# An antibody Fv against a gamma carbonic anhydrase family protein

A tyrosine stands on one loop of the target, offering a partner both an aromatic face and a hydroxyl. The site around it, on a gamma carbonic anhydrase family protein, spans loops, short strands and a helix bearing glutamates, a glutamine and a histidine.

Target sequence: MIYSFEQNSPDTSKMAFIAPSASIIGKVYVGAYTSVWFNATVRGDFSSITIGDYSNIQDNCVIHVSKDLPVTIGSNVSVGHAAIVHSATIGNNCIIGMGSIILDGSSIGDNCIVAAGSVVPPGKTFPAGHMIMGTPAKATRKLTEQEIEHIQKNAHAYYDLAVRSKLEFSPID

Starting Fv: VH: QVQLLQSGAELVRPGSSVKISCKASGYTFTLYYMHWVKQRPGQGLEWIGQIYPYYGLTHYNGNFRDKATLTADKSSSTAYMHLSSLTSEDSAVYFCARFEFVGTSKNYWGQGTLVTVSA VL: DIQMTQSPASLSVSVGETVTITCRASENIRDNLIWYQQKQGKSPQLLVYAADELEDGVPSRFSGSGSGTQYSLKINSLQSEDFGSYYCQHITFPSATFGAGTKLEIK

Predicted complex (target, then binder):
């Protein structure tokens, strides 16, 4: 379901797929061929949310913002099941592992993997090309070129699935 | 070593078109956006647009939507910018660049291509 | 789109002086700000990223600071090779925005 809030309506016109049970509210921009899956909530009320192209916001994710602290998520980003992204910035070509928590003011550089269940502390910045894991999360090593390519392929696989799902699941309205 | 090598200077007539190339080496071309930037003589940097070579997906600065067309050839790792309906306002140096989007310094610039539009 | 207001437009200073260039964003950009140096006829060269992180090989007399909407580049003890143009940049998907630039000239 797509909602306007305080005269701000989501721009979802270019998306590949929006699951029927997803909620997208307010100041939200979503790029081309991005998908939002079942029971995900993307709520841009206190501030804005921007999501790039070919990204996927998987089942039960929460994307939310604090006042004056927007969310920016790049292209080719896979936000794994039940992850929480709150007032954070995520670069291009990342995997945000399922069940991870990315907190206010944090920054994940391009081509990173945040391991499942990790907690990225407020204000923490990670450079590009790293494996990030733990509670609290730390950069543990650089990714290989093969791992970086795998991130792109994972996002592409979700794009393929989104296209097929749009044909089967397009009950918006 | 990442390198962006642009095609040579162009002298063209008003009303014509030009196509500038940017050959990437030292990295996997399809993993990163390629950006194009205009700089008129003695003036600042102006973003034209970007292309994601894996998909050919483009975004443009609105001022360039009817002026520039970005394409990419994955097999040759080469990005292209086509400029149409040239006027003297299009006389500039044009750069290709690879920018990292978030939290990193990994950016790389081509050497620039001078386009001169002269009657 | 986010607007980047850079000042001053030009400076005329002597070797050994300290210079501060400012860049104001129209919105909170949370330290996602880059500073470039550009020599005439050359491509821009990275000085500072993430508002205050010095690029490898850049002299320590350069420093970046700021947060939110207000950012600065400081050059201590200006050297003759520091003359040229300086630009701030912010990238916000799907676009990039540059400040108008600051021309740093020898007095």
């Amino acid at each position: 379901m797509i909602y306007s809030f305080e005269q701000n309506s989501p721009d979802t016109s270019k998306m590949a797929f929006i699951a029927p049970s997803a909620s997208i509210i307010g100041k939200v921009y979503v790029g081309a061929y991005t998908s939002v899956w079942f029971n995900a909530t993307v709520r841009g009320d206190f501030s804005s949310i921007t999501i790039g192209d070919y990204s996927n916001i998987q089942d039960n994710c929460v994307i939310h913002v604090s006042k004056d602290l927007p969310v920016t998520i790049g292209s080719n980003v896979s936000v794994g099941h039940a992850a929480i992204v709150h007032s954070a910035t995520i670069g291009n070509n990342c995997i945000i592992g399922m069940g991870s928590i990315i907190l206010d003011g944090s920054s994940i550089g391009d081509n990173c993997i945040v391991a499942a269940g990790s907690v990225v502390p407020p204000g923490k910045t990670f450079p590009a090309g790293h494996m990030i894991m733990g509670t609290p999360a730390k950069a543990t090593r650089k990714l290989t070129e093969q791992e970086i390519e795998h991130i792109q392929k994972n996002a592409h696989a979700y794009y393929d699935l989104a296209v097929r799902s749009k044909l089967e699941f397009s009950p918006i309205d | 070593q990442v390198q962006l090598l642009q095609s040579g200077a162009e002298l063209v007539r008003p009303g014509s078109s030009v196509k500038i190339s940017c050959k990437a080496s030292g990295y996997t071309f399809t993993l990163y956006y390629m950006h194009w930037v205009k700089q008129r003589p003695g003036q600042g940097l102006e973003w034209i647009g970007q292309i994601y070579p894996y998909y050919g997906l483009t975004h443009y600065n609105g001022n360039f939507r009817d002026k520039a067309t970005l394409t990419a050839d994955k097999s040759s790792s080469t990005a292209y910018m086509h400029l149409s309906s040239l006027t003297s306002e299009d006389s500039a140096v044009y750069f290709c660049a690879r920018f990292e989007f978030v939290g990193t310094s990994k950016n790389y610039w081509g050497q620039g291509t001078l386009v001169t539009v002269s009657a | 789109d986010i607007q980047m207001t850079q000042s001053p437009a030009s400076l005329s200073v002597s070797v050994g002086e300290t210079v501060t260039i400012t860049c104001r964003a129209s919105e909170n950009i949370r330290d996602n700000l880059i500073w470039y140096q550009q020599k005439q006829g050359k491509s821009p060269q990275l000085l500072v990223y993430a508002a205050d992180e010095l690029e490898d090989g850049v002299p320590s007399r350069f420093s970046g600071s700021g947060s939110g909407t207000q950012y600065s580049l400081k050059i201590n003890s200006l050297q003759s090779e520091d003359f040229g143009s300086y630009y701030c940049q912010h990238i916000t998907f799907p676009s990039a925005t540059f400040g108008a630039g600051t021309k740093l000239e020898i007095k």

The structures and binding effects described here all come from computation, and none has been measured. HC and LC denote the binder's heavy and light chains, each numbered sequentially. Every mutant is built on and compared with the reference, the best design so far.

## 1. HC Tyr33Phe

HC Tyr33Phe, in CDR-H1, is predicted to be advantageous. The tyrosine packs against target Ser75 and hydrogen-bonds to it; the phenylalanine rests on target Asn92 instead. Nearby, HC Leu31 and Tyr32 gain packing on the target helix, so removing the hydroxyl may let the loop settle better. This mutant becomes the reference.

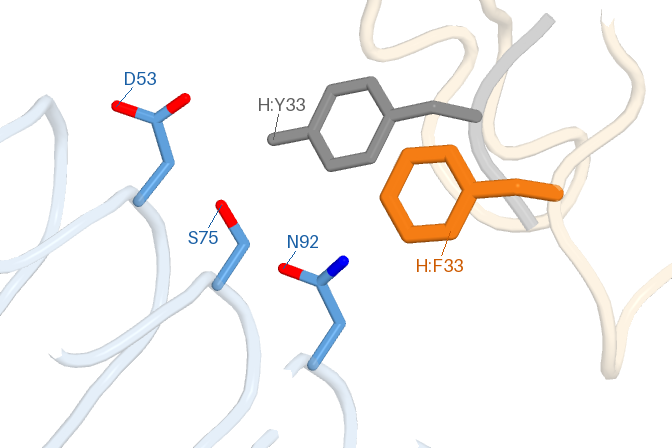
HC Tyr33Phe near target Asp53, Ser75 and Asn92, with the old side chain gray, the new one orange and target residues blue. Only one of the repeated predictions is pictured each time, with dashes for its possible hydrogen bonds; the text counts only contacts that most of the models share.

## 2. HC Phe33Tyr and Glu100Arg

Together, HC Phe33Tyr and Glu100Arg are predicted to be severely damaging. In the reference, HC Glu100 of CDR-H3 packs against target Asp110 and Ala128 and hydrogen-bonds to Asn111. The mutant cannot be placed reliably. Since the first edit merely restores the starting sequence, suspicion falls on the arginine, despite the acidic neighbour.

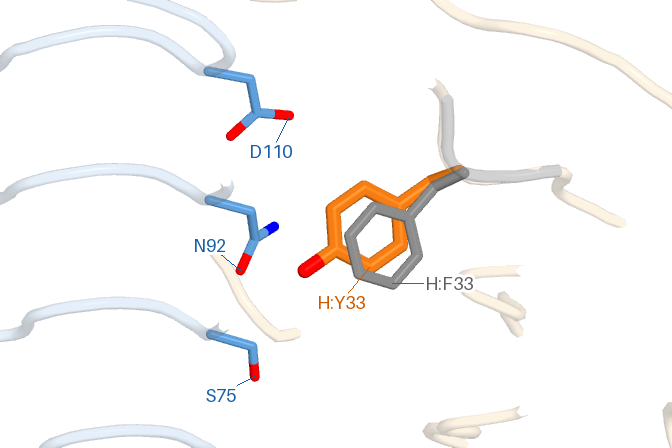
HC Phe33Tyr laid onto the reference pose, with target Ser75, Asn92 and Asp110.

## 3. HC Tyr32Trp and Phe33Tyr

The prediction for HC Tyr32Trp with Phe33Tyr is heavily damaging. Position 32 leaves target Ile148 for Asp110, while HC Tyr33 recovers its bond to target Ser75. The pose shifts, and CDR-H1 loses contacts with target Glu145. The bulky indole may displace the loop, but the reversion probably shares the cost.

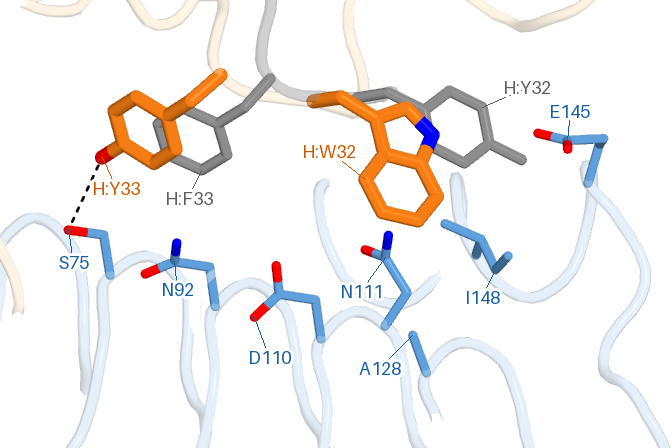
HC Tyr32Trp and Phe33Tyr among target Ser75, Asn92, Asp110, Asn111, Ala128, Glu145 and Ile148.

## 4. LC Phe93Trp

In CDR-L3, LC Phe93Trp is predicted to be advantageous. Phenylalanine lies on target Gly52, Thr72, Gly74 and Asn92. Tryptophan keeps the glycines, trades the others for target Tyr29 and Thr50, and hydrogen-bonds to Ser75. Glycines leave backbone exposed, a surface that plausibly suits a broad, flat ring. The edit is carried forward.

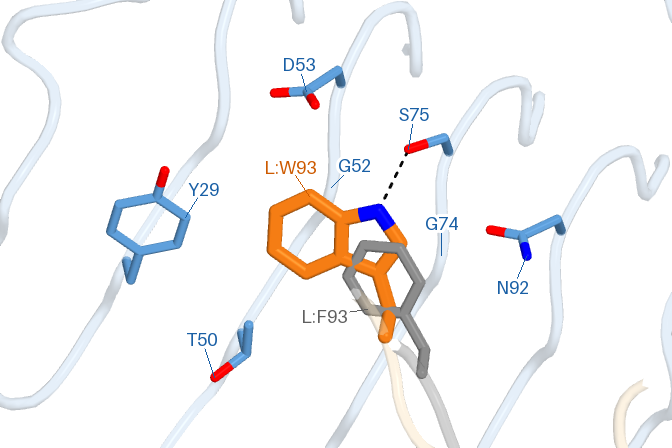
LC Phe93Trp with target Tyr29, Thr50, Gly52, Asp53, Gly74, Ser75 and Asn92.

## 5. LC Pro94Arg

LC Pro94Arg is predicted to be tolerated, with essentially no change. The proline makes no lasting contact, and the arginine only grazes target Tyr29. Gains and losses in the HC contacts appear to balance. The reference is unchanged.

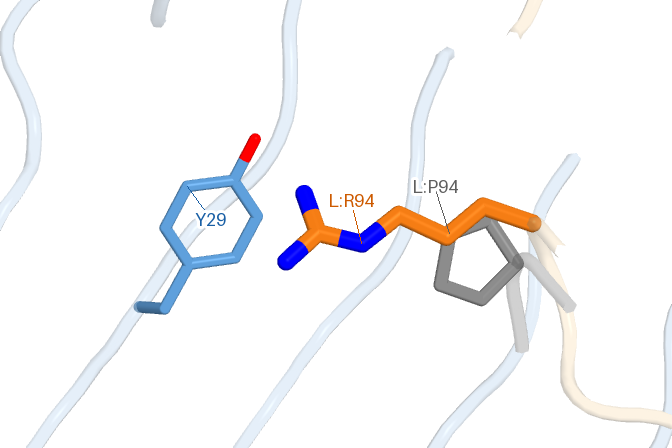
LC Pro94Arg beside target Tyr29.

## 6. HC Tyr54Arg

A strongly damaging effect is predicted for HC Tyr54Arg, in CDR-H2. The tyrosine packs against Gln152 and His156 of the target helix, whereas the mutant has no dependable pose. A flexible, charged chain is presumably a poor substitute for a ring here.

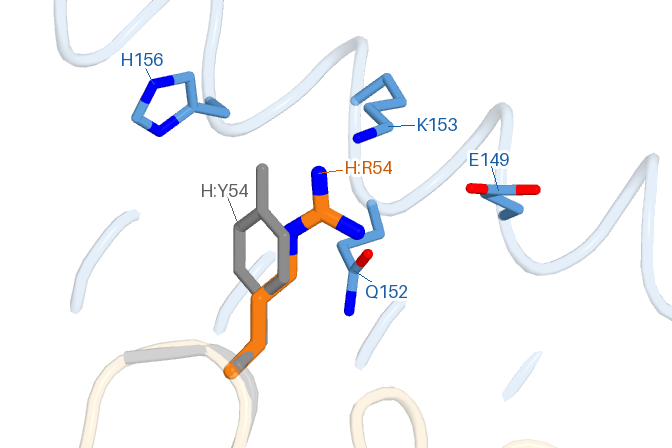
HC Tyr54Arg laid onto the reference pose, with target Glu149, Gln152, Lys153 and His156.

## 7. HC Tyr55Pro

HC Tyr55Pro is predicted to be severely damaging. The tyrosine packs on target Tyr54 and hydrogen-bonds to His156; proline touches both but cannot make that bond. HC Tyr54 also loses its packing on target Gln152, suggesting that proline's constrained backbone disturbs the loop.

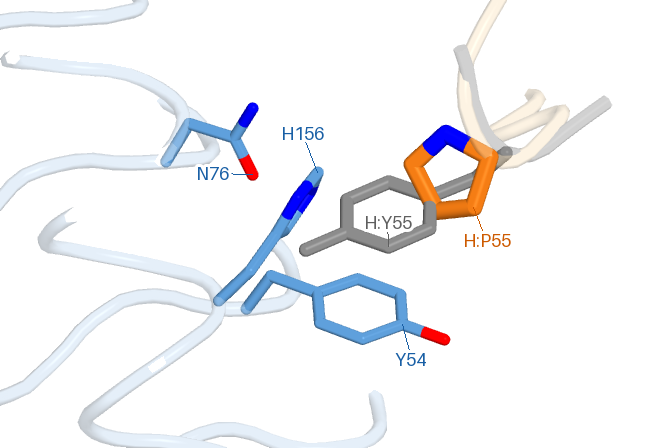
HC Tyr55Pro with target Tyr54, Asn76 and His156.

## 8. HC Tyr55Glu

With HC Tyr55Glu, the predicted effect is badly damaging. The tyrosine's contacts with target Tyr54 and His156 give way to an uncertain pose, so the cause cannot be read from contacts. A carboxylate may be costly to bury here.

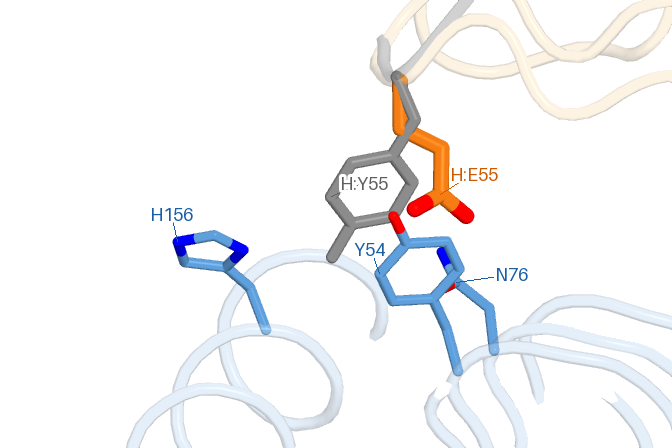
HC Tyr55Glu laid onto the reference pose, with target Tyr54, Asn76 and His156.

## 9. HC Tyr55Ser and LC Pro94Arg

Combining HC Tyr55Ser with LC Pro94Arg is predicted to be advantageous. Serine still packs on target Tyr54 and now hydrogen-bonds to it, while HC Tyr52 joins the packing and takes over the bond to target His156. LC Arg94 settles on target Tyr29. Because the arginine alone was neutral, the gain probably comes from serine making room for its neighbours, though the edits may cooperate. Both enter the reference.

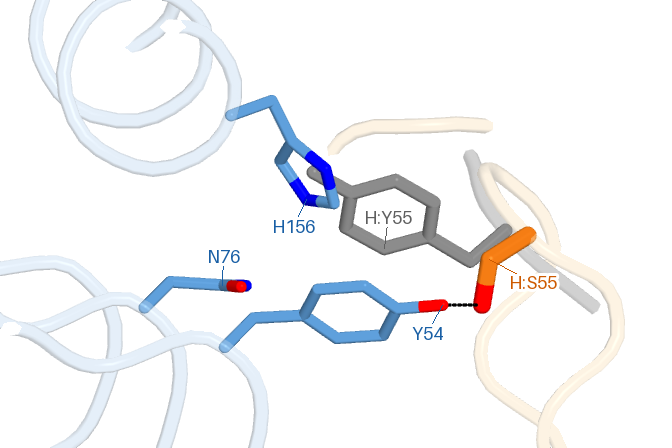
HC Tyr55Ser with target Tyr54, Asn76 and His156.

## 10. HC Leu31Thr

HC Leu31Thr is predicted to be highly damaging. Leucine spans target Glu145, Glu149 and Gln152, whose side chains offer nonpolar stems. The shorter threonine meets only target Ile148 and Glu149. HC Tyr52 also loses bonds to target Asn76 and His156, as though leucine helps position the neighbouring loop.

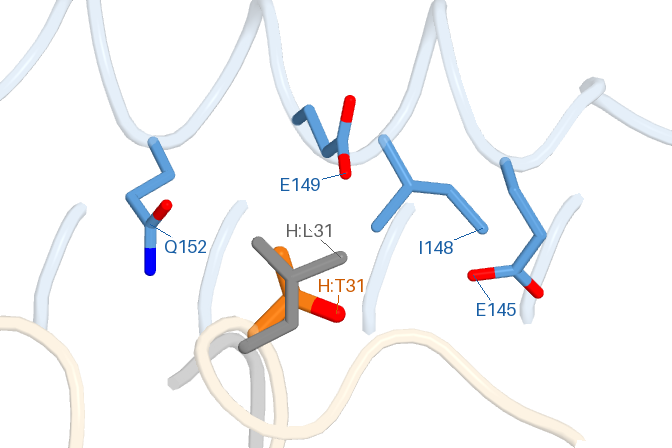
HC Leu31Thr against target Glu145, Ile148, Glu149 and Gln152.

## 11. HC Leu57Ile and Glu100Lys

The pair HC Leu57Ile and Glu100Lys is predicted to be severely damaging. HC Leu57 packs on target Tyr33, Asp53 and Tyr54, while HC Glu100 now only brushes target Asp110, Asn111 and Ala128. No reliable pose emerges. Altered branching or reversed charge could be responsible, although the lysine echoes the arginine of mutant 2.

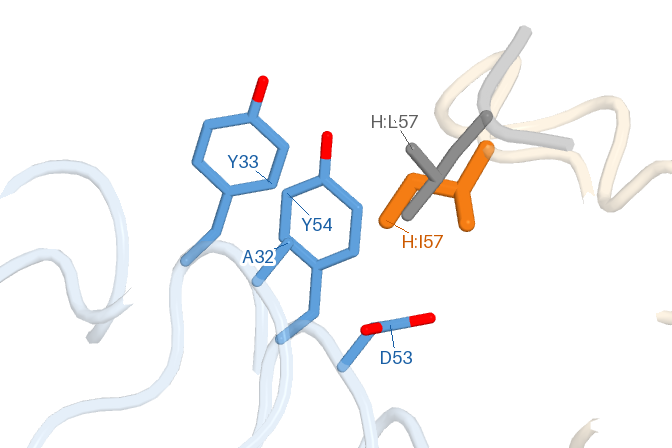
HC Leu57Ile laid onto the reference pose, with target Ala32, Tyr33, Asp53 and Tyr54.

## 12. LC Trp93Leu

LC Trp93Leu is predicted to be damaging, though not drastically. Leucine keeps target Thr50 and Gly74 and adds Thr72, but gives up Tyr29, Gly52 and Asp53. LC Arg94 loses target Tyr29 too. As with phenylalanine, a smaller hydrophobic group seems to cover this patch less well than the indole.

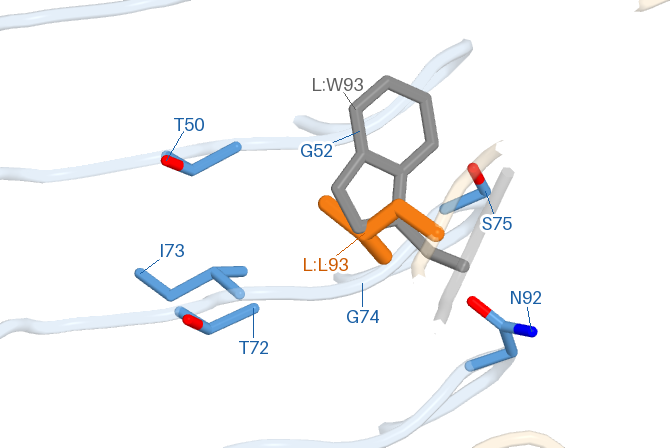
LC Trp93Leu with target Thr50, Gly52, Thr72, Ile73, Gly74, Ser75 and Asn92.

## 13. HC Leu31Ser

For HC Leu31Ser, the prediction is strongly damaging. Serine exchanges leucine's packing along the helix for a hydrogen bond to target Gln152, and HC Tyr52 loses the same bonds as with threonine. Nonpolar reach apparently matters more here than a polar partner.

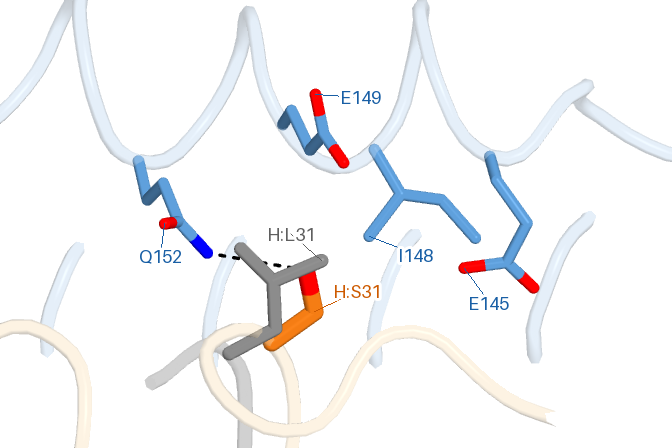
HC Leu31Ser against target Glu145, Ile148, Glu149 and Gln152.

## 14. HC Tyr52Asp and Ser55Asp

HC Tyr52Asp and Ser55Asp are jointly predicted to be severely damaging. In the reference, both residues pack on target Tyr54, and HC Tyr52 hydrogen-bonds to target Asn76, Gln152 and His156. The mutant finds no convincing pose. Losing the ring and crowding carboxylates together are both plausible causes, and they cannot be separated.

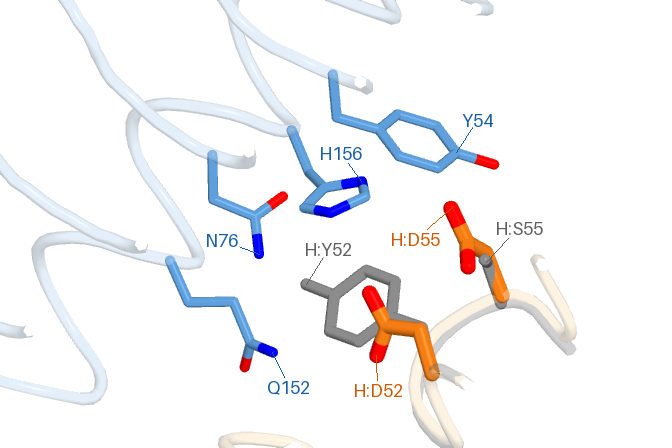
HC Tyr52Asp and Ser55Asp laid onto the reference pose, with target Tyr54, Asn76, Gln152 and His156.

## 15. HC Leu57Phe and LC Arg30His

A heavily damaging result is predicted for HC Leu57Phe with LC Arg30His. Phenylalanine retains leucine's partners and adds target Ala32, yet HC Tyr52 and Ser55 lose contacts with target Tyr54. In CDR-L1, histidine only packs on target Pro70, forfeiting arginine's hydrogen bonds to the backbone of target Pro70 and Ser87. Either edit could account for the loss.

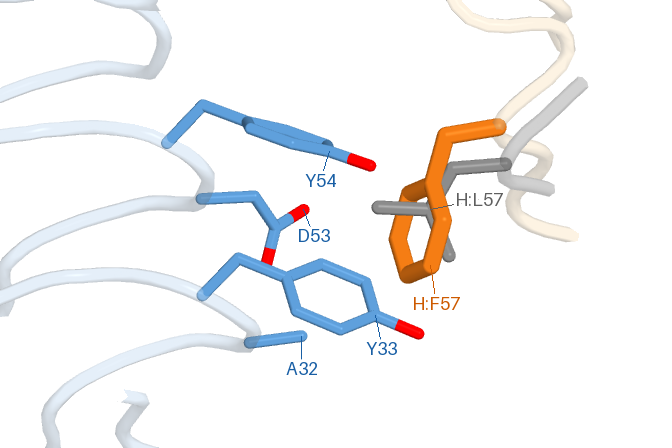
HC Leu57Phe with target Ala32, Tyr33, Asp53 and Tyr54.

## 16. HC Tyr32Asp

HC Tyr32Asp is predicted to be severely damaging. The tyrosine only skims target Asn111, Glu145 and Ile148, yet without it the pose becomes uncertain. Such light contacts do not explain the result; aspartate may be repelled by nearby target acids, or the ring may support its own loop.

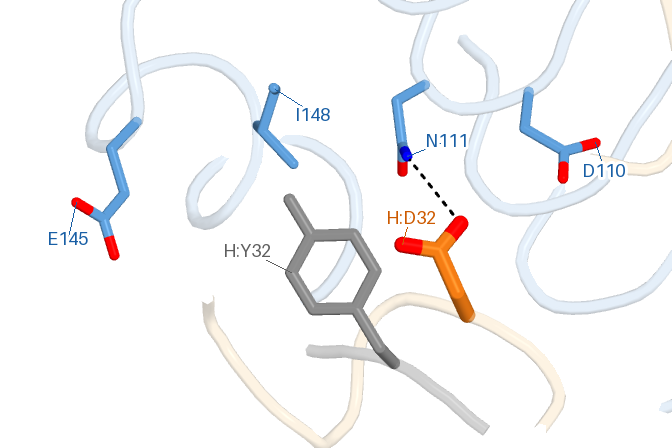
HC Tyr32Asp laid onto the reference pose, with target Asp110, Asn111, Glu145 and Ile148.

## The resulting design

Mutant 9 is the best overall, carrying HC Tyr33Phe and Tyr55Ser with LC Phe93Trp and Pro94Arg. It is predicted to be far better than the start, with a confidently modelled interface.

Final Fv: VH: QVQLLQSGAELVRPGSSVKISCKASGYTFTLYFMHWVKQRPGQGLEWIGQIYPYSGLTHYNGNFRDKATLTADKSSSTAYMHLSSLTSEDSAVYFCARFEFVGTSKNYWGQGTLVTVSA VL: DIQMTQSPASLSVSVGETVTITCRASENIRDNLIWYQQKQGKSPQLLVYAADELEDGVPSRFSGSGSGTQYSLKINSLQSEDFGSYYCQHITWRSATFGAGTKLEIK

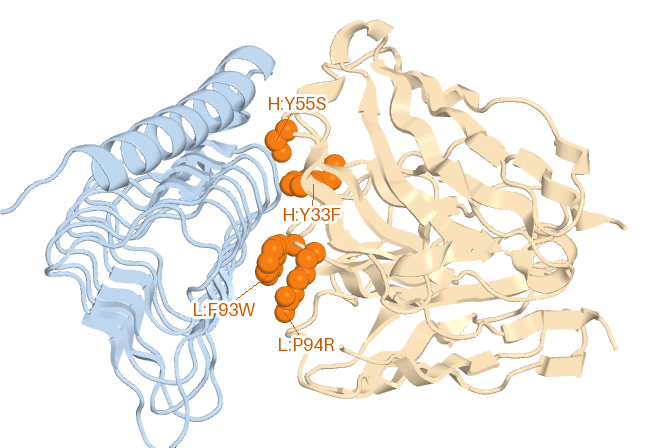
The final complex, with the target pale blue, the binder pale orange and side chains that differ from the start as orange spheres.

## What this target asks of a binder

Along the target helix, the predictions favor leucine at HC 31 and tyrosine at HC 32 and 54. Around target Tyr54, they favor a small, neutral serine at HC 55 between HC Tyr52 and Leu57. They prefer phenylalanine to tyrosine at HC 33, by target Asn92, and a broad tryptophan at LC 93, over target Gly52 and Gly74.

HC Phe101 and Val102, never varied, add packing and backbone hydrogen bonds to target Asp110. LC Arg30 binds target backbone in the model and is worth retaining, while LC 94 accepts proline or arginine.

The predictions argue against short polar residues at HC 31, aspartate at HC 32, arginine at HC 54, and proline or glutamate at HC 55. Positive charge at HC 100, aspartates at HC 52 and 55, and replacements for HC Leu57 also look unfavorable, though these appear only in paired edits.